# Fitting a nanobody to an aromatic protein surface

A surface rich in aromatic rings poses a mixed chemical problem. The rings offer hydrophobic contact, but the hydroxyls and backbone groups among them give up hydrogen bonds to water when covered. The target here, a bacterial transcobalamin-like C-terminal domain-containing protein, presents such a surface to a nanobody. All structures and outcomes below are computed predictions, untested by experiment.

Target sequence: MDLVTVQITGGPSTSVAWTQGMNVQQAMELAYVAINNSQQFTYALQYYGSYGYLVMMINETYDSFFSSSAPYWYWELLVNGQPSSLGIDSEILNPGDEVTFQFSQYSANLHSKSSLQVKFDNQLKRD

Starting nanobody: QVQLQESGGGLVQPGGSLRLSCAASGTFAVYAVLGWYRQAPGKERELVASILLDIFKSYAESVEGRFTISRDNVKNTLYLQMNSLKPEDTAMYYCRDESTGSWGQGTQVTVSS

Computed backbone of the complex, before any changes:
């Protein structure tokens, strides 16, 4: 069975079945079903026209594009460790691909990025 | 790495307009911060404008209201529309992908009578 991996930096990671023509959005939908726990994994999308759909929220951590000045926080899509140039609805996956979402920041005038570890709900921990 | 190439510079009279383009050899990341810089002779390179998506735009005070930064995600091209040009806008103009640190080679803009 061909698989792709959907992972959230600092959060859940799951593998789902790959099918020909699958995009990141479809992989996220399968990951949501496979995890079967909205407190561990849930998300919201925002439409950005020619950029397509981007992730605005994972597990109640929202991007900050419409609410304030820098620094701007966002859910960065990485495919095999490389930033995507496409929205989740256009990024087509190959077997074995690793899809990562990480919560990143930059100011409008910053020359570098950083990433932050997003904490997930502790109610799901055994301990 | 993405290679950047500027074009559209030239000689223009005061009050004139130019549109600069910055073509990339690859694709810009969706969340790339892109910028235009300029450097006049004997001066330090300064940020002129920056853009994130087509939503967040920032301008140097000296060009605000006269220059417009834009990005065409389909053509993978960054633009700077320069209106009401003044002699003090004379400089070499550079584009930059702030996310990768890549620079273009520059295009000369000269505003003179």
């Amino acid at each position: 069975m061909d698989l792709v991996t959907v992972q959230i930096t600092g959060g859940p990671s799951t593998s789902v079945a790959w099918t020909q023509g699958m995009n990141v959005q479809q992989a996220m939908e399968l990951a949501y079903v496979a995890i079967n726990n909205s407190q561990q994994f849930t998300y919201a999308l925002q439409y950005y026209g020619s950029y397509g759909y981007l992730v605005m929220m994972i597990n109640e951590t929202y991007d900050s594009f419409f609410s304030s000045s820098a620094p701007y926080w966002y859910w960065e899509l990485l495919v095999n460790g490389q930033p995507s140039s496409l929205g989740i609805d256009s990024e087509i996956l190959n077997p074995g691909d690793e899809v990562t979402f990480q919560f990143s920041q930059y100011s409008a005038n910053l020359h570098s990025k950083s990433s932050l570890q997003v904490k997930f709900d502790n109610q799901l921990k055994r301990d | 790495q993405v290679q950047l190439q500027e074009s559209g510079g030239g000689l223009v009279q005061p009050g004139g307009s130019l549109r600069l383009s910055c073509a990339a050899s690859g694709t810009f990341a969706v969340y790339a911060v892109l910028g235009w810089y300029r450097q006049a002779p004997g001066k330090e390179r300064e940020l002129v404008a920056s853009i994130l998506l087509d939503i967040f735009k920032s301008y140097a005070e000296s060009v605000e209201g006269r220059f417009t930064i834009s990005r065409d995600n389909v053509k993978n091209t960054l633009y700077l529309q320069m209106n009401s040009l003044k002699p003090e806008d004379t400089a070499m103009y550079y584009c930059r992908d702030e996310s990768t640190g890549s620079w273009g080679q520059g295009t000369q803009v000269t505003v003179s009578s």

Numbering is sequential along each chain and follows no antibody scheme. At the start, binder V30 in CDR1 lies against target Y51, L54, S85 and L86, while binder Y31 meets target L54, F65, Y74 and E76. CDR2 covers target Y48, Y51, F65 and Y106. Each variant is made from the running best and compared with it.

## The CDR2 face

How does S50W, in CDR2, compare with the starting design in affinity? It is predicted to outperform it and becomes the running best. Serine only grazes target N109, whereas tryptophan, in a shifted pose, rests against target L116 and V118. The large ring probably buries hydrophobic surface that serine cannot reach.

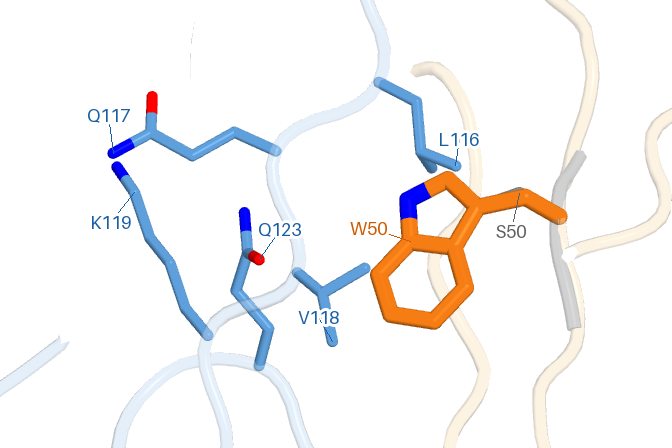
S50W near target L116 and V118, with the old binder laid onto the new pose, the old side chain gray, the new one orange and target residues blue. Throughout, dashed lines are the polar contacts of just the one model drawn; the discussion ignores those that don't recur across predictions.

What does F56V, also in CDR2, do to the interaction? Nothing notable is predicted, so F56 stays. Phenylalanine contacts target F65, while valine meets target Y72. The binder shifts, bringing its W50 against target Y72 but losing the hydrogen bond from its Y31 backbone to target Y106. These gains and losses may cancel.

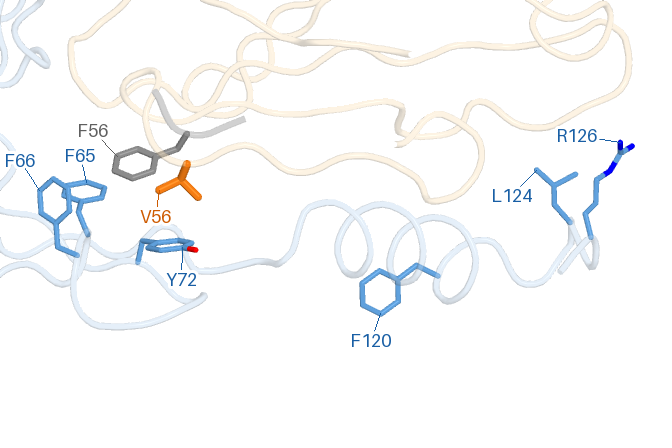
F56V with target F65, F66 and Y72.

## CDR1 and the target's strands

Would V30Q, in CDR1, hurt how the binder sticks? Yes, it is predicted to hurt badly, and valine stays. Valine nestles among target Y51, L54, S85 and L86 while its backbone bonds to that of target S84. The glutamine variant cannot be placed reliably, so its contacts are unknown. A longer, polar side chain plausibly suits this niche poorly.

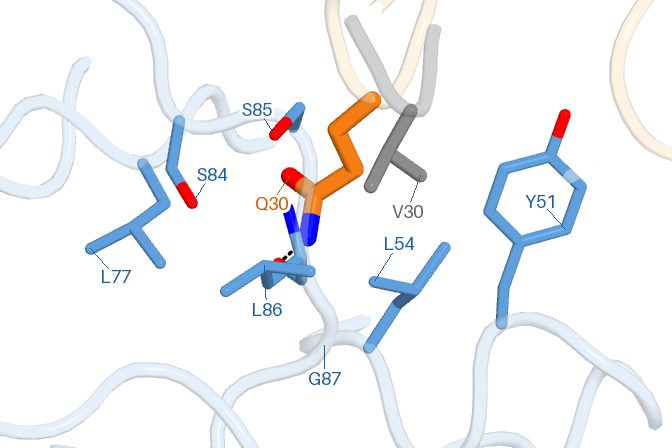
V30Q among target Y51, L54, S85 and L86.

Does the neighboring substitution Y31Q leave binding intact? Yes, and it improves predicted binding, so it joins W50 in the running best. Glutamine gives up tyrosine's contact with target F65 but keeps target L54 and Y74 and the backbone bond to target Y106. It also forms hydrogen bonds to the backbone of target W75 and L77, suggesting that its amide satisfies polar groups along that strand. The pose shifts, and binder W50 gains contact with target Y72.

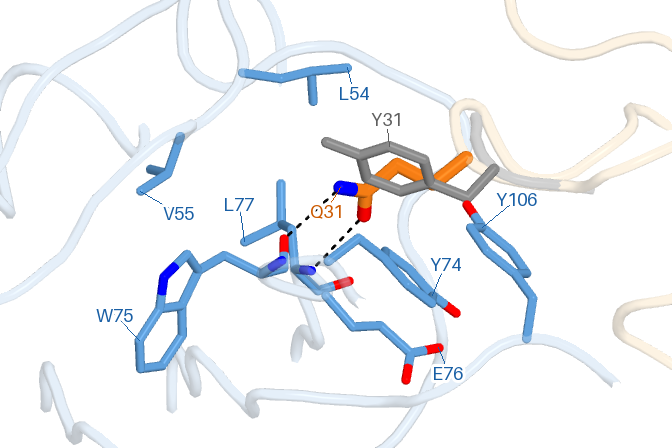
Y31Q beside target L54, Y74, W75 and L77.

Would V30T in CDR1, together with S99P in CDR3, make binding worse or better? Much worse, by prediction, and neither is kept. Threonine adds hydrogen bonds to the backbone of target S85 and L86 but loses valine's packing against that leucine. Proline loses serine's faint contact with target Y106, and binder W50 loses a bond to the backbone of target H111. This pair alone cannot show which substitution is responsible.

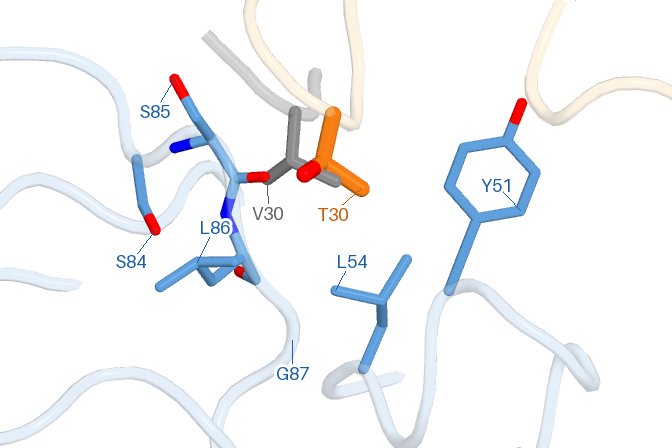
V30T with target Y51, S84, S85 and L86.

## CDR2 and the aromatic patch

How does the CDR2 pair F56L and K57I compare with the running best in affinity? It is predicted to come out ahead, and both are carried forward. Position 56 trades target Y48 and K113 for Y72 while keeping F65. Position 57 loses its backbone hydrogen bonds to target S114 and only brushes S114 and S115. Binder L53 and I55 both gain contact with target F65, so better coverage of that ring may outweigh the lost bonds. Neither substitution can be credited separately.

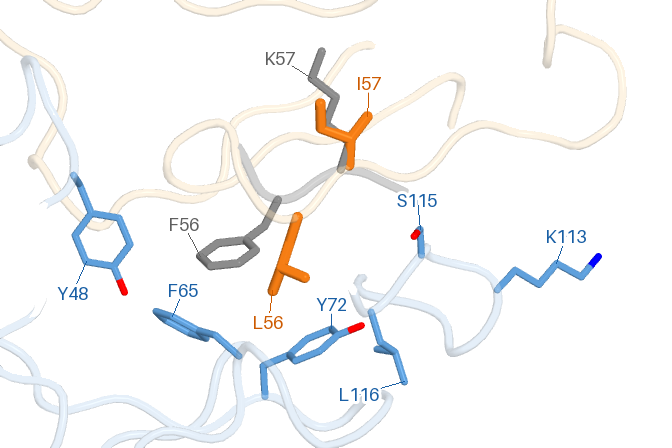
F56L and K57I near target F65, Y72, K113 and S115.

What does L52R, in CDR2, do to the interaction? It loosens the modelled interaction, so leucine stays. Arginine keeps leucine's contacts with target F65 and Y106 and adds a hydrogen bond to the latter. However, the pose moves: binder L53 and I55 leave target F65, and binder L56 leaves target Y72. The new bond apparently cannot repay the lost hydrophobic packing.

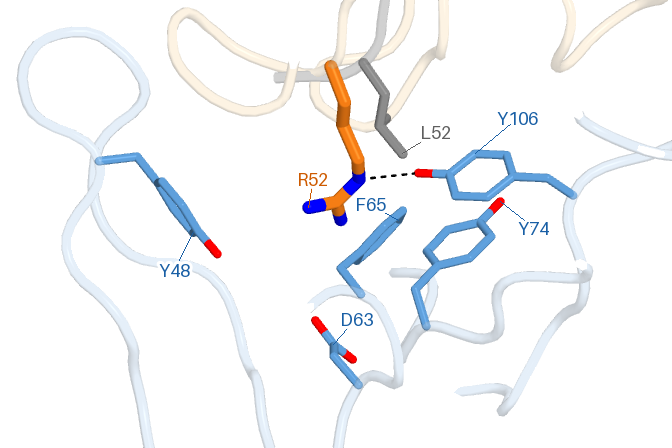
L52R with target F65, Y74 and Y106.

## CDR1 and the surrounding loops

Would restoring two starting residues, through Q31Y and W50S, hurt binding? Yes, a large loss is predicted, and the running best stands. Tyrosine adds packing against target F65, E76 and Y106 but lacks glutamine's bonds to the backbone of target W75 and L77. Serine merely skims target L110, where tryptophan lies against both Y72 and L110. Either loss could contribute.

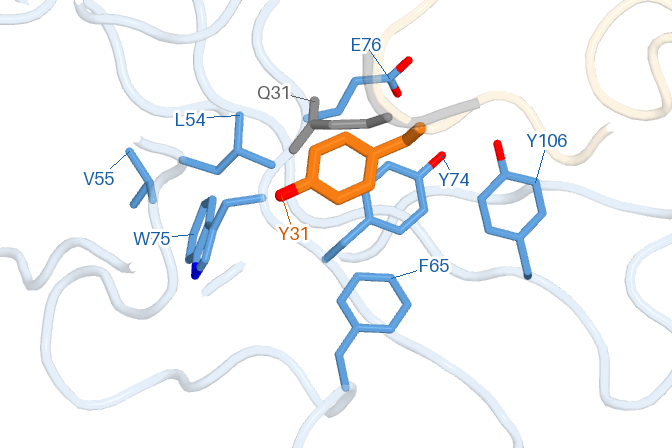
Q31Y beside target F65, Y74, W75 and E76.

Does V30T alone leave binding intact? No, it severely impairs predicted binding and is dropped. No dependable pose emerges to compare with valine's contacts at target Y51, L54, S85 and L86. Threonine has nearly valine's shape, with a hydroxyl replacing a methyl, so polarity is the likely problem. This substitution could also account for the earlier loss alongside S99P.

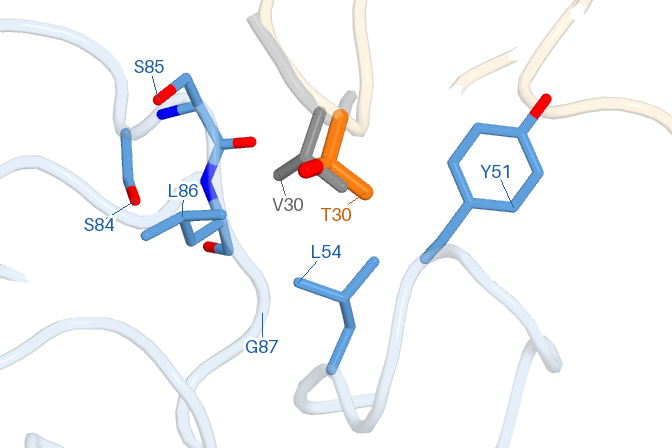
V30T, laid onto the earlier design's pose, near target Y51, L54 and L86.

Would E98M, in CDR3, make binding worse or better? Neither, according to the prediction, and glutamate stays. Glutamate lies against target N109 and hydrogen bonds to it, while methionine only just reaches target L110. The bond seems to add little, perhaps because water can replace it.

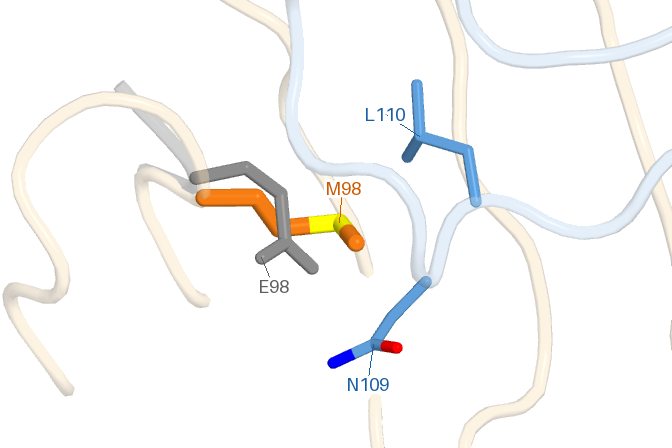
E98M near target N109 and L110.

How does Q31H, in CDR1, measure up to the running best? Its predicted affinity falls far short, so glutamine remains. In a shifted pose, histidine keeps target L54 and Y74 and adds F65, but makes no bonds to the backbone of target W75 and L77. Polarity alone appears insufficient: the ring probably cannot place its donor and acceptor where the flexible amide does.

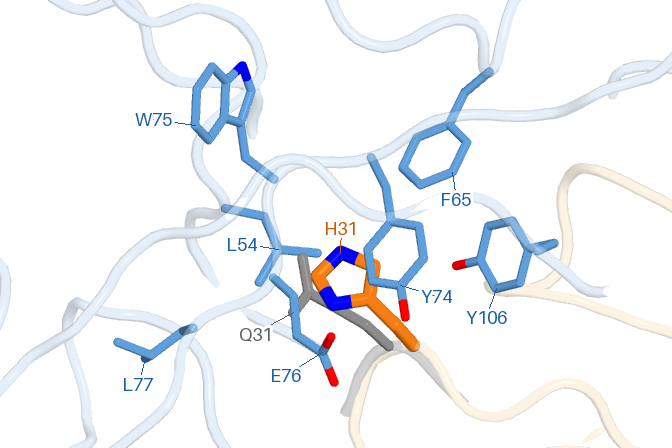
Q31H with target F65, Y74, W75 and L77.

What does V33M, in CDR1, do to the interaction? It is expected to hold about level, and valine is retained. Both side chains contact target Y106 and L110, although the pose shifts and binder E98 gains contact with target L110. There seems to be room for a longer hydrophobic residue, but no reward for it.

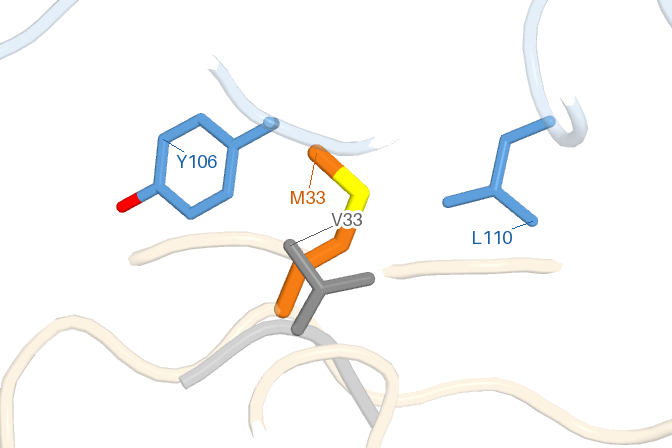
V33M beside target Y106 and L110.

Would Q31Y, combined with I57Q in CDR2, hurt how the binder sticks? Yes, it is predicted to hurt greatly, and neither is adopted. The pose shifts, and tyrosine again reaches target F65 while forfeiting the bonds to target W75 and L77. At binder position 57, slight contact with target S114 and S115 gives way to no consistent contact. The lost hydrogen bonds are the clearer suspect, though the pair does not separate the effects.

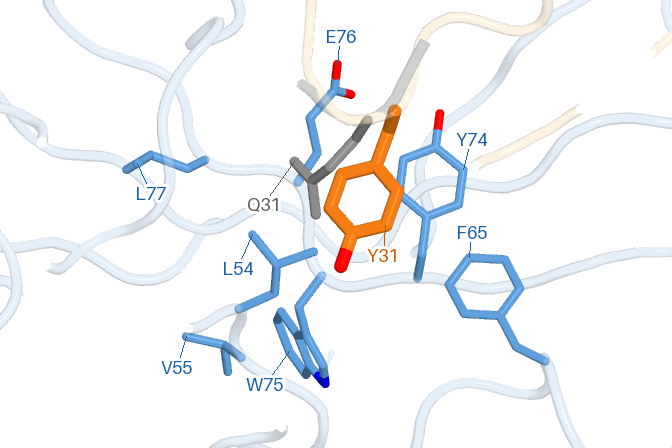
Q31Y near target F65, Y74, W75 and L77.

Does V30Y leave binding intact? No, predicted binding is much weaker, and valine stays. Tyrosine bonds to the backbone of target Y51 and Y53 and lies along target S85, L86 and G87, but loses valine's packing against target Y51 and L54. As the pose shifts, binder Q31, L52 and L53 lose target L54, Y106 and F65, respectively. The ring is probably too bulky to fit without displacing its neighbors.

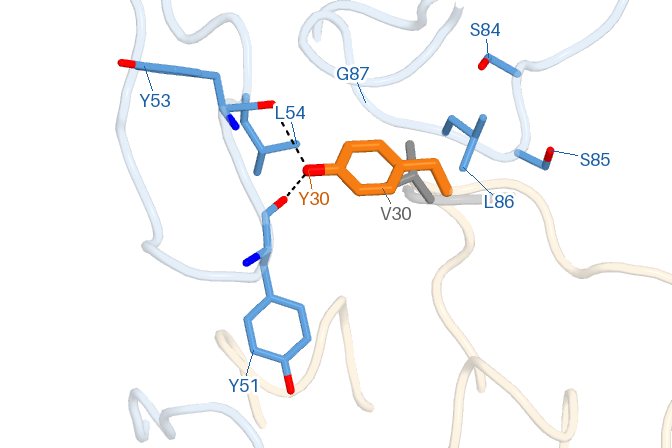
V30Y among target Y51, Y53, L54 and L86.

Would Q31Y by itself make binding worse or better? Worse, as computed, so glutamine is kept. Added contacts with target F65 and E76, and a bond from binder R71 to target Y51 in the shifted pose, apparently cannot replace the bonds to target W75 and L77. The loss is smaller than when W50S or I57Q accompanies it, suggesting that each adds a cost. The sparse contacts at position 57 do not explain why it would.

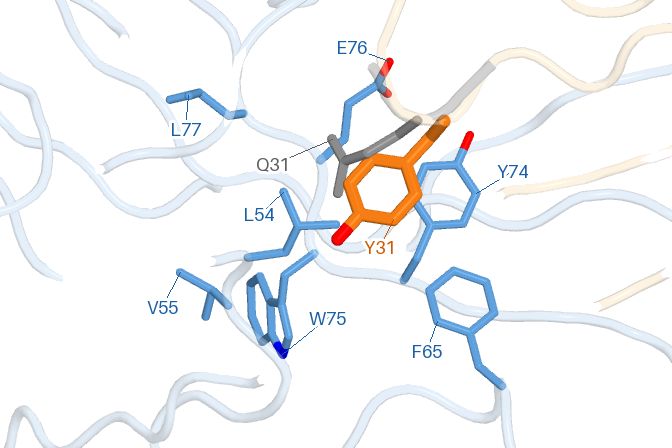
Q31Y with target L54, F65, E76 and L77.

## The rim and center of the site

How does S58D, in CDR2, compare with the running best in affinity? It is predicted to match it closely and is not carried forward. Serine grazes target K113, and aspartate makes similarly light contact with target H111, S112 and K113. No salt bridge to the lysine appears, which fits a peripheral position with little influence.

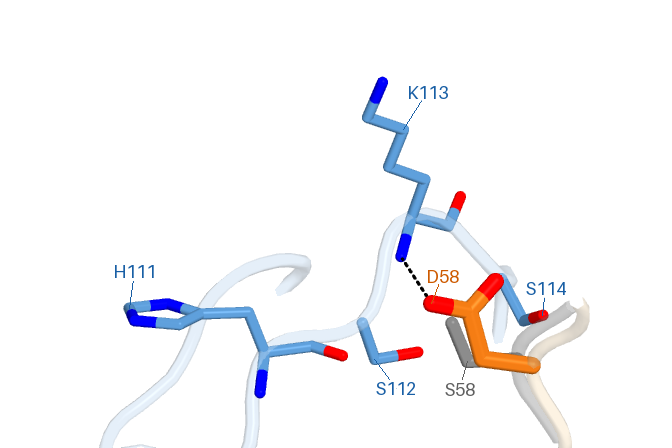
S58D near target H111, S112 and K113.

What do V30Y in CDR1 and L53F in CDR2 together do to the interaction? They are predicted to loosen it greatly, and neither is kept. Tyrosine again bonds to the backbone of target Y51 and Y53 and loses target L54. Phenylalanine keeps leucine's contacts with target Y48, Y51 and L54 but loses F65. Binder L52 and I55 also lose aromatic partners, and a new salt bridge from binder D54 to target K119 does not rescue the variant. V30Y is very damaging alone, so the effect of L53F remains uncertain.

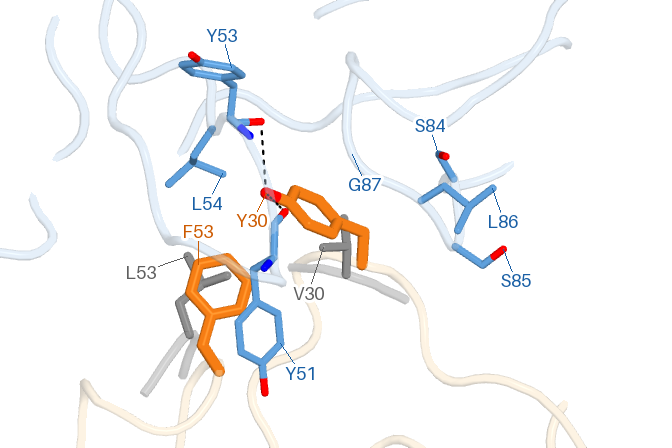
V30Y and L53F with target Y51, Y53, L54 and L86.

## The whole interface

The best design overall carries Y31Q, S50W, F56L and K57I. It is predicted to bind far better than the starting nanobody, and its interface is modelled with confidence.

Final sequence: QVQLQESGGGLVQPGGSLRLSCAASGTFAVQAVLGWYRQAPGKERELVAWILLDILISYAESVEGRFTISRDNVKNTLYLQMNSLKPEDTAMYYCRDESTGSWGQGTQVTVSS

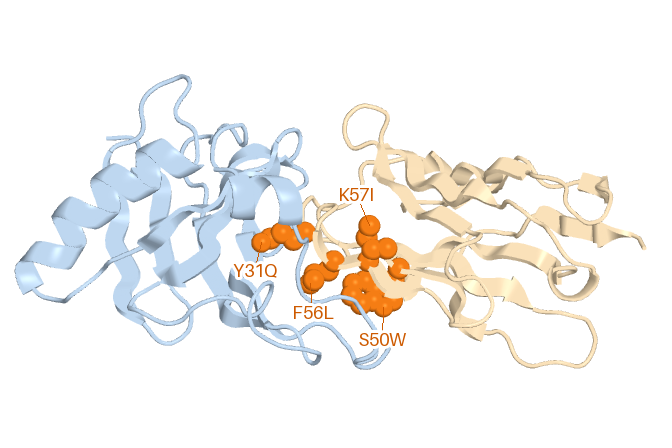
The final complex, with the target pale blue, the binder pale orange and the side chains that differ from the start as orange spheres.

In CDR1, the predictions favor two different chemistries side by side. Binder position 30 does best with small, nonpolar valine among target Y51, L54, S85 and L86. Binder position 31 does best with glutamine, whose amide reaches the backbone of target W75 and L77.

In CDR2, they favor a broad hydrophobic face. Binder W50 lies against target Y72 and L110, while binder L52, L53, I55 and L56 gather around target F65 and the nearby tyrosines. Binder I57 belongs to the favored combination, though its role is unclear. Binder positions 33, 58 and 98 tolerate the substitutions tried without benefiting.

The predictions argue against polar or bulky residues at binder position 30, tyrosine or histidine at 31, and arginine at 52. On this target, they favor an added hydrogen bond when the surrounding hydrophobic packing largely survives.